# Substitutions in a nanobody against a putative fimbrial usher

The target is a putative fimbrial usher from Klebsiella pneumoniae.

Target sequence: MSNFWGAVHPTRGAIVRAEYKTAIGHRVLMTLTRPGGKPVPFGAMASLLKSEENASIVGDGGEVLLSGLPQKGTLQVKWGNGQGQETTCRADYIAHKSAGASGLWNATSVCQ

Starting nanobody, numbered sequentially like the target: QVQLQESGGGLVQAGGSLRLSCAASRSDSRIVMMNWYRQPPGMQRELVATILGFAKPSYADSVKGRFTISRDRARNTVYLQMNSLKPEDTGVYYCNAFLESIRTGIVRSYWGQGTQVTVSS

The two are predicted to dock like this:
């Protein structure tokens, strides 16, 4: 694997983003809630903001497994109301390693 | 390179059962999630059941207790056992899989062509 980190960038932020786009990120088990404490609805689609790759589907209790995530980021979450209308929200997260040896990371976030 | 092949749909009387299957062919990818959706006549497609690779399955409220999603990891196949079927379960059922490239870590979703389930009263 070529060292992508230093090849592109004029600033540290740009290098980090470019390198992330070509590298394997984290697997994060995310728990998403809405203001007021209700979970994000079953069947919602979650992804990194402005990305269609590495999306996933929210299950029971607002729980969603996402792969390829940076440790910190912003998710965009979308769901329909069955009447042709779409609701969106954004969730900022910081992921933490699970206590076990699973290699899984965890986060909880409010989607608003 | 990813192909999803669905089977098991058909016509059944209310109260009956069907078992849907979805086999995923893959090369250099890991299945991270598999889902069943359905599209009732004249309605939008809705999630019915989801199974994460290591997490317990989740279900739409309308099918809890009647439908069971399960996975055969050795065969890369997911099943939807549908019991106590009702006319409102009628629709086209779609398999949906999220696959992670082992090489790049990119996750993409893929859909099957759908299989018709018709529940007569």
């Amino acid at each position: 694997m070529s060292n992508f980190w230093g090849a592109v960038h004029p600033t540290r932020g740009a290098i980090v983003r470019a390198e992330y786009k070509t590298a394997i990120g984290h697997r994060v088990l995310m728990t998403l809630t809405r203001p007021g404490g209700k979970p994000v609805p079953f069947g919602a689609m979650a992804s990194l903001l402005k990305s269609e790759e590495n999306a996933s589907i929210v299950g029971d209790g607002g729980e969603v497994l996402l792969s390829g995530l940076p440790q910190k980021g912003t998710l965009q979450v979308k769901w329909g109301n069955g009447q042709g209308q779409e609701t969106t929200c954004r969730a900022d997260y910081i992921a933490h390693k699970s206590a076990g040896a699973s290699g899984l990371w965890n986060a909880t976030s409010v989607c608003q | 390179q990813v192909q999803l092949q669905e089977s098991g749909g058909g016509l059944v009387q209310a109260g009956g059962s069907l078992r849907l299957s979805c086999a995923a062919s893959r090369s250099d990818s890991r299945i991270v999630m598999m889902n069943w959706y359905r599209q009732p006549p004249g309605m939008q497609r809705e999630l019915v059941a989801t199974i994460l690779g290591f997490a317990k399955p989740s279900y739409a409220d309308s099918v809890k207790g009647r439908f069971t999603i399960s996975r055969d990891r050795a065969r890369n196949t997911v099943y939807l056992q549908m019991n106590s079927l009702k006319p409102e379960d009628t629709g086209v059922y779609y398999c949906n899989a999220f696959l992670e490239s082992i090489r790049t870590g990119i996750v993409r979703s893929y859909w099957g062509q759908g299989t018709q389930v018709t529940v007569s009263s």

All structures and binding outcomes here come from computed predictions, not from measurements.

## Step 1: L52S

L52S, in CDR2, is predicted to stabilize the complex and becomes the running best. The leucine packs against target L65, whereas the serine only grazes it. Reduced contact does not itself explain a gain, but a smaller side chain may let the neighboring residues settle more easily.

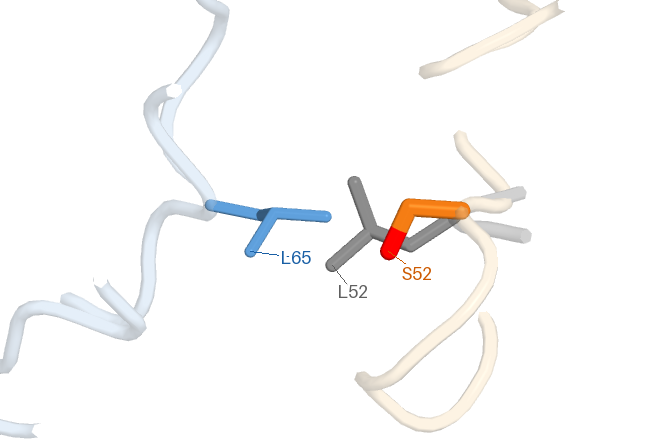
L52S beside target L65, with the old side chain gray, the new one orange and target residues blue. These views use one predicted model apiece and draw its polar contacts as dashes; the text counts only contacts that most of the models share.

## Step 2: R108K

Predicted stability is essentially unchanged by R108K, so arginine stays. This CDR3 arginine forms a salt bridge with target E53, while lysine keeps the charge but finds no lasting partner. The bridge apparently contributes little.

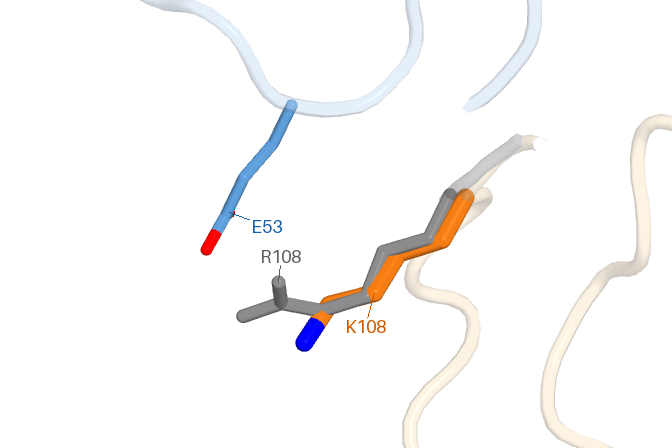
R108K with target E53.

## Step 3: I106P

I106P is computed to be unfavorable and is dropped. Both residues rest against target E53, but with proline the CDR3 neighbors G105 and V107 lose their backbone hydrogen bonds to target N54, and V107 loses its packing there. Proline restricts the backbone, probably disturbing the shape these bonds require.

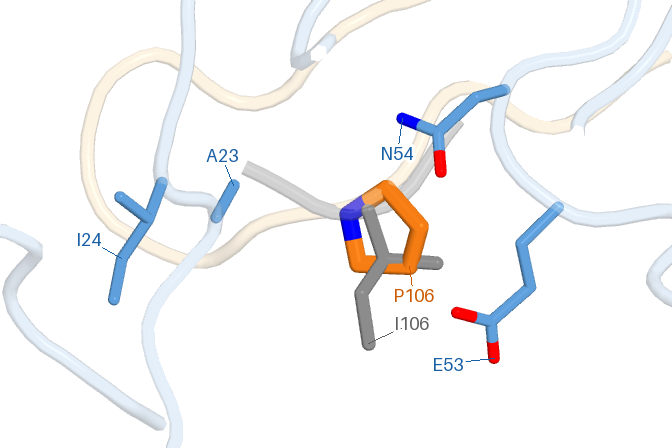
I106P with target A23, I24, E53 and N54.

## Step 4: S109Q

S109Q, in CDR3, is computed to be favorable and joins the running best. Serine has no persistent contact, and glutamine only brushes target M45. Elsewhere, binder V32 gains packing on target L65 and S67, and binder M33 on target S56, while binder L47 leaves target G43. The benefit may therefore be indirect, through better seating of CDR1.

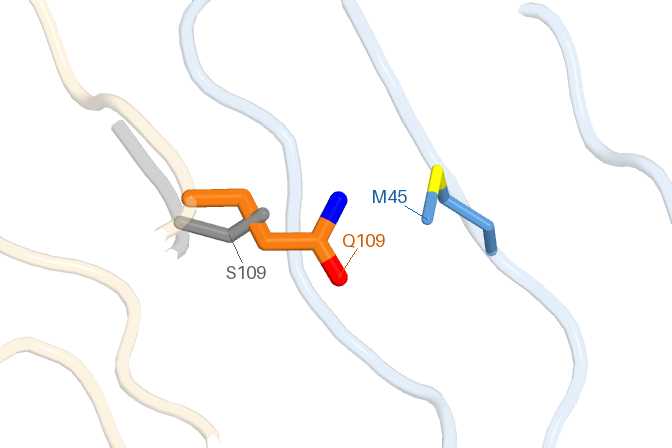
S109Q near target M45.

## Step 5: A55L

A55L, in the binder's CDR2, is computed to be neutral and is not kept. Alanine scarcely reaches target L29 and E63, while leucine packs on both and on V64. However, the pose shifts, and binder V32, M33 and S52 lose packing on target S67, S56 and L65, respectively. Gains and losses plausibly cancel.

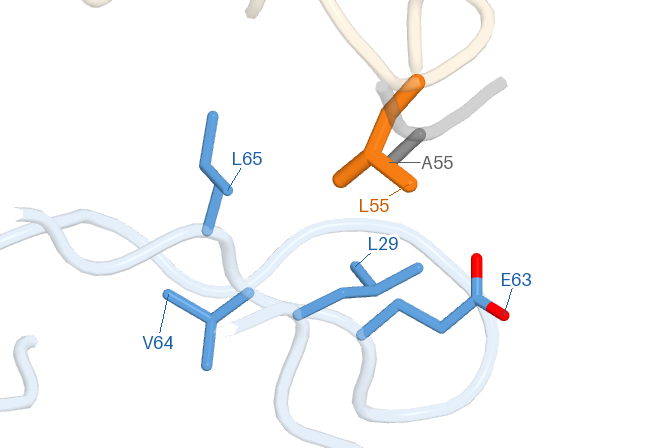
Binder A55L with target L29, E63, V64 and L65.

## Step 6: F98W+E100I

F98W+E100I is predicted to destabilize the complex severely and is discarded. In the running best, F98 of CDR3 lies against target A55, S56 and I57, and E100 hydrogen-bonds to target S67. The variant cannot be placed reliably. Tryptophan may be too bulky, and isoleucine cannot make that side-chain bond, but their effects are not separable.

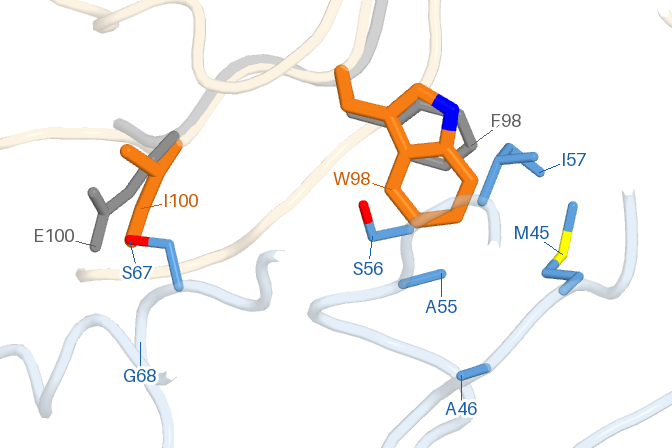
F98W+E100I laid onto the earlier pose, near target A55, S56, I57 and S67.

## Step 7: V107T

The computed effect of V107T is unfavorable, and valine remains. This CDR3 valine shares a backbone hydrogen bond with target N54 and packs on N54 and S67, whereas threonine retains only glancing contacts. Binder L47 regains target G43, but binder V32 and E100 lose target S67, and binder S52 loses target L65. Since the side chains are similar in shape, the site seems to prefer a nonpolar one.

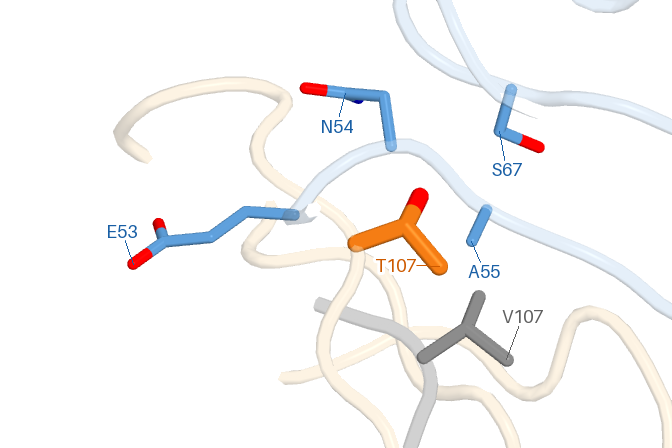
V107T with target E53, N54, A55 and S67.

## Step 8: S58Y+Y59L

Together, S58Y+Y59L are computed to be strongly unfavorable and are set aside. S58 of CDR2 fits against target F42, G59 and D60 and hydrogen-bonds to the D60 backbone, while binder Y59 only skims F42 and D60. No dependable pose emerges for the variant. Crowding at the closely packed position 58 is a plausible cause, though this pair cannot establish it.

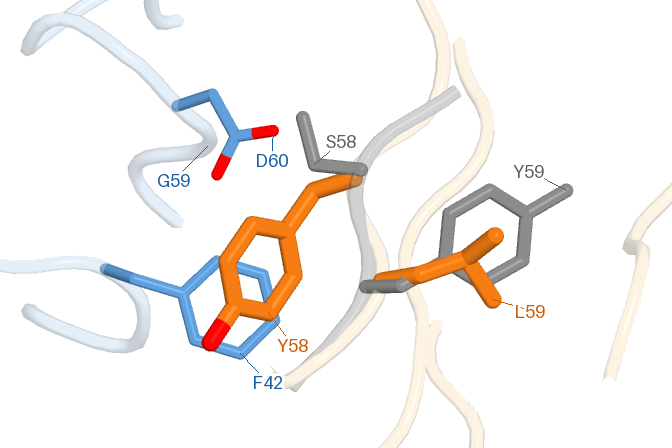
S58Y+Y59L laid onto the earlier pose, with target F42, G59 and D60.

## Step 9: N35K+G105S

N35K+G105S is predicted to destabilize the complex greatly, so the running best stands. N35 of CDR1 lightly touches target I57, and G105 of CDR3 makes a backbone hydrogen bond to target N54. The variant's placement is uncertain. Lysine may bring charge too near a hydrophobic residue, or serine may disfavor a turn that glycine allows.

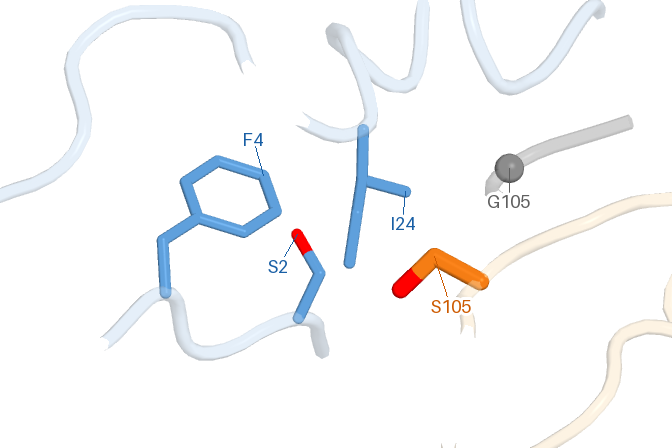
G105S laid onto the earlier pose, with target S2, F4 and I24.

## Step 10: T50V+V107N

T50V+V107N is computed to be unfavorable and is not retained. In CDR2, valine turns threonine's marginal contact with target F42 into packing. Asparagine at 107 still packs on target N54 but trades the backbone bond there for a bond to the backbone of target A55. Binder positions 32, 100 and 107 all lose their hold on target S67. This resembles V107T, although T50V may also contribute.

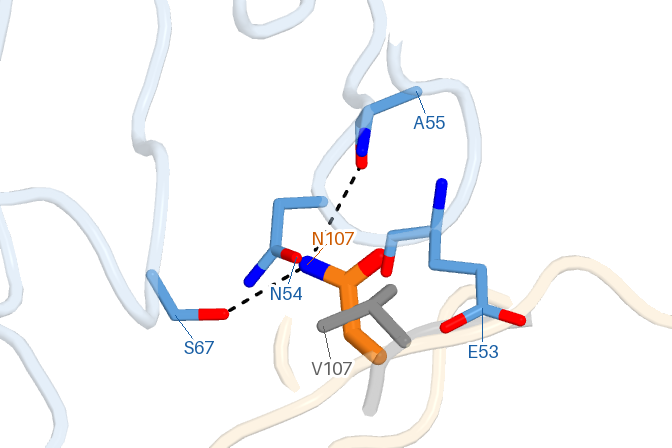
V107N with target E53, N54, A55 and S67.

## Step 11: F54W

With F54W the complex is predicted to be destabilized, so phenylalanine stays. In CDR2 it packs on target R27, L65 and L104, and tryptophan keeps only the two leucines. Binder E100 gains a salt bridge to R27 but loses its bond to target S67, and binder M33 leaves target S56. The larger ring seems to unsettle the surrounding fit.

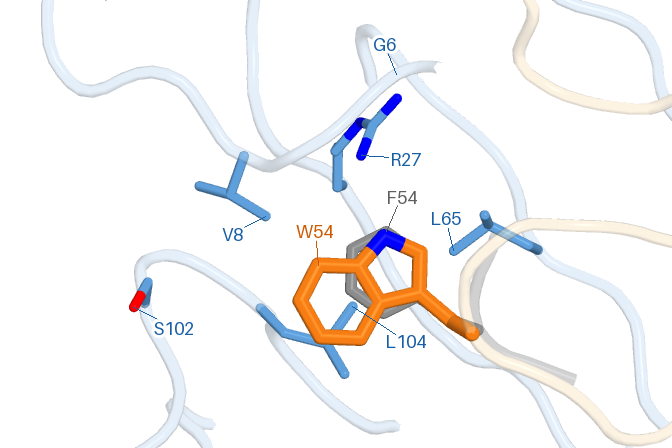
Binder F54W with target R27, L65 and L104.

## Step 12: E100Y

E100Y is computed to be highly unfavorable and is abandoned. Glutamate hydrogen-bonds to target S67, whereas tyrosine yields no trustworthy pose. A rigid ring probably cannot replace this flexible, charged side chain. Losing the glutamate might thus have been enough to account for step 6.

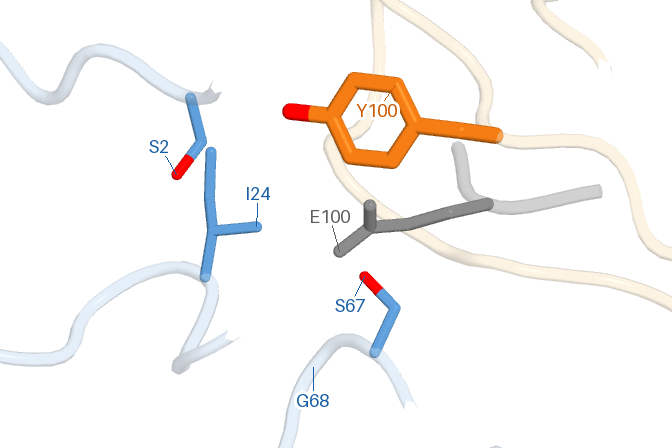
E100Y laid onto the earlier pose, with target S2, I24, S67 and G68.

## Step 13: M33A

M33A, in CDR1, is predicted to stabilize the complex and is carried forward. Methionine packs on target S56 and I57, while alanine just reaches S56. The lost contacts do not explain the gain, but methionine may be too large for the space facing this strand.

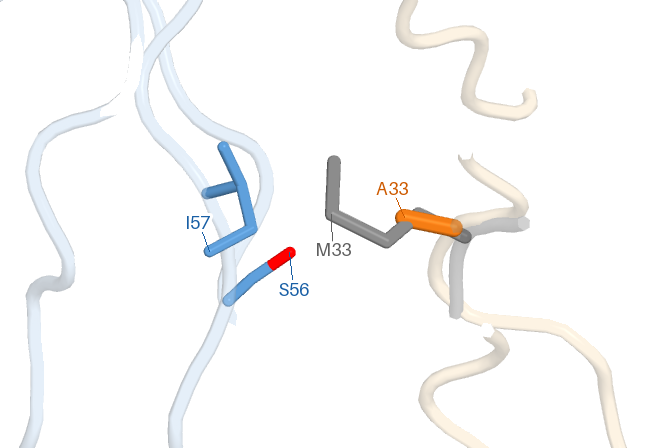
M33A with target S56 and I57.

## Step 14: I31V+A55L

I31V+A55L is computed to be favorable, and both substitutions enter the running best. Neither residue at CDR1 position 31 makes a steady target contact. Binder L55 again packs on target L29, E63 and V64, which alanine hardly touches, this time without the losses of step 5. The difference could come from I31V or from the M33A already present, so A55L cannot take sole credit.

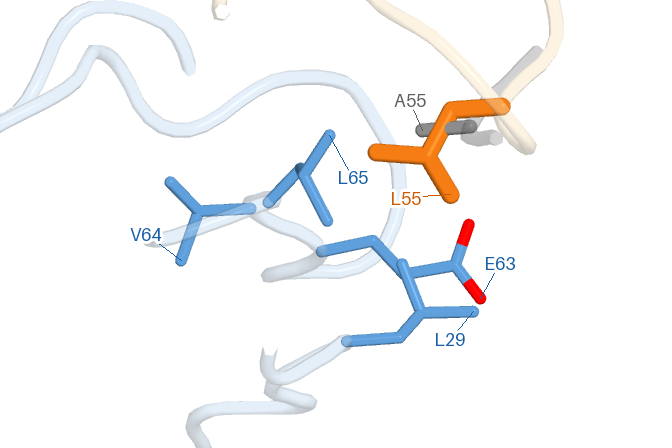
Binder A55L with target L29, E63, V64 and L65.

## Step 15: S58N+R108T

S58N+R108T is predicted to destabilize the complex and is left behind. Asparagine preserves serine's contacts with target F42, G59 and D60, including the hydrogen bond. Threonine loses the salt bridge to target E53, while framework K64 gains one to D60. Step 2 suggests the E53 bridge is dispensable, so the cost may lie in lost positive charge or extra bulk at 58. The contacts do not settle it.

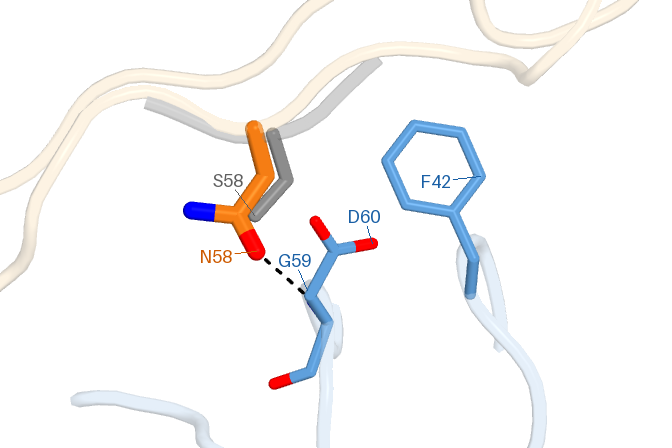
S58N with target F42, G59 and D60.

## Step 16: A33Y

A33Y is computed to be very unfavorable, and alanine is retained. Tyrosine makes more contacts, packing on target S56 and hydrogen-bonding to the backbones of target I57 and L65, and binder K64 bridges to target D60. Yet binder S52 loses L65, and binder E100 loses its bond to target S67. Alanine outperforms both methionine and tyrosine, suggesting that bulk here displaces more useful interactions.

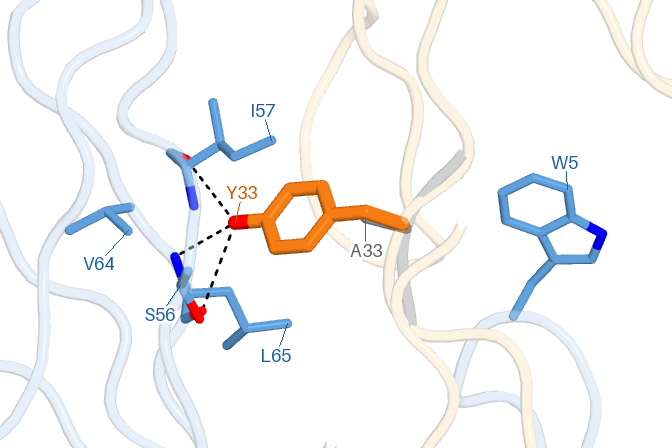
A33Y with target S56, I57, V64 and L65, the old binder laid onto the new pose.

## Step 17: Y59L

Y59L alone leaves predicted stability about the same and is not adopted. Both residues merely graze target F42 and D60, and a salt bridge gained between binder K64 and D60 brings no evident benefit. This tolerance points to S58Y as the likelier cause in step 8, although the background has since changed.

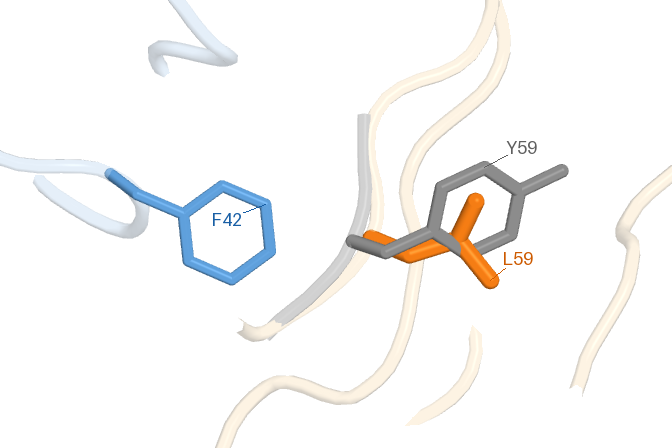
Y59L near target F42, the old binder laid onto the new pose.

## The final design

The overall best carries I31V+M33A+L52S+A55L+S109Q. It is predicted to form a far more stable complex than the start, with a confidently modelled interface.

Final sequence: QVQLQESGGGLVQAGGSLRLSCAASRSDSRVVAMNWYRQPPGMQRELVATISGFLKPSYADSVKGRFTISRDRARNTVYLQMNSLKPEDTGVYYCNAFLESIRTGIVRQYWGQGTQVTVSS

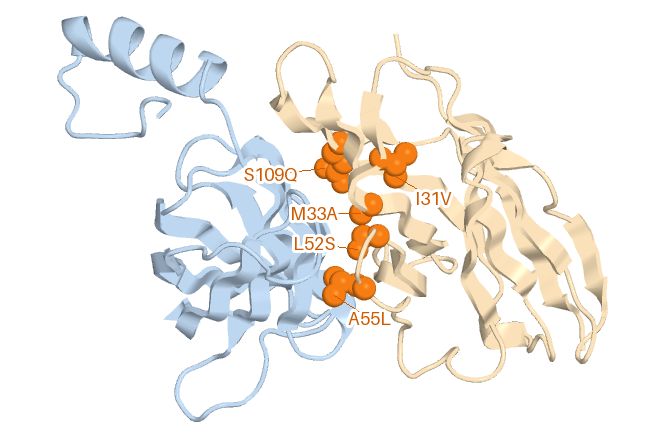
The final complex, with the target pale blue, the binder pale orange and side chains that differ from the start as orange spheres.

## What this target wants from a binder

The predictions favor hydrophobic packing on the target's strands. Binder F98 covers target M45 and A55 through I57, binder F54 meets target R27, L65 and L104, and binder L55 lies on target L29, E63 and V64. Framework L47 and A60 rest on target F42.

They also favor keeping a few hydrogen bonds. Binder E100 bonds to target S67, beside the nonpolar V32 and V107, and several unfavorable variants lose this bond. The backbones of binder G105 and V107 hold target N54, and the small, polar binder S58 reaches the backbone of target D60.

Small side chains are preferred at binder positions 33 and 52, and glutamine over serine at 109. The predictions argue against tyrosine at 33 or 100, tryptophan at 54, proline at 106, and probably polar residues at 107 or bulk at 58. Salt bridges to target E53 and D60 appear to matter less than fit, and an added contact is of little use if it displaces its neighbors.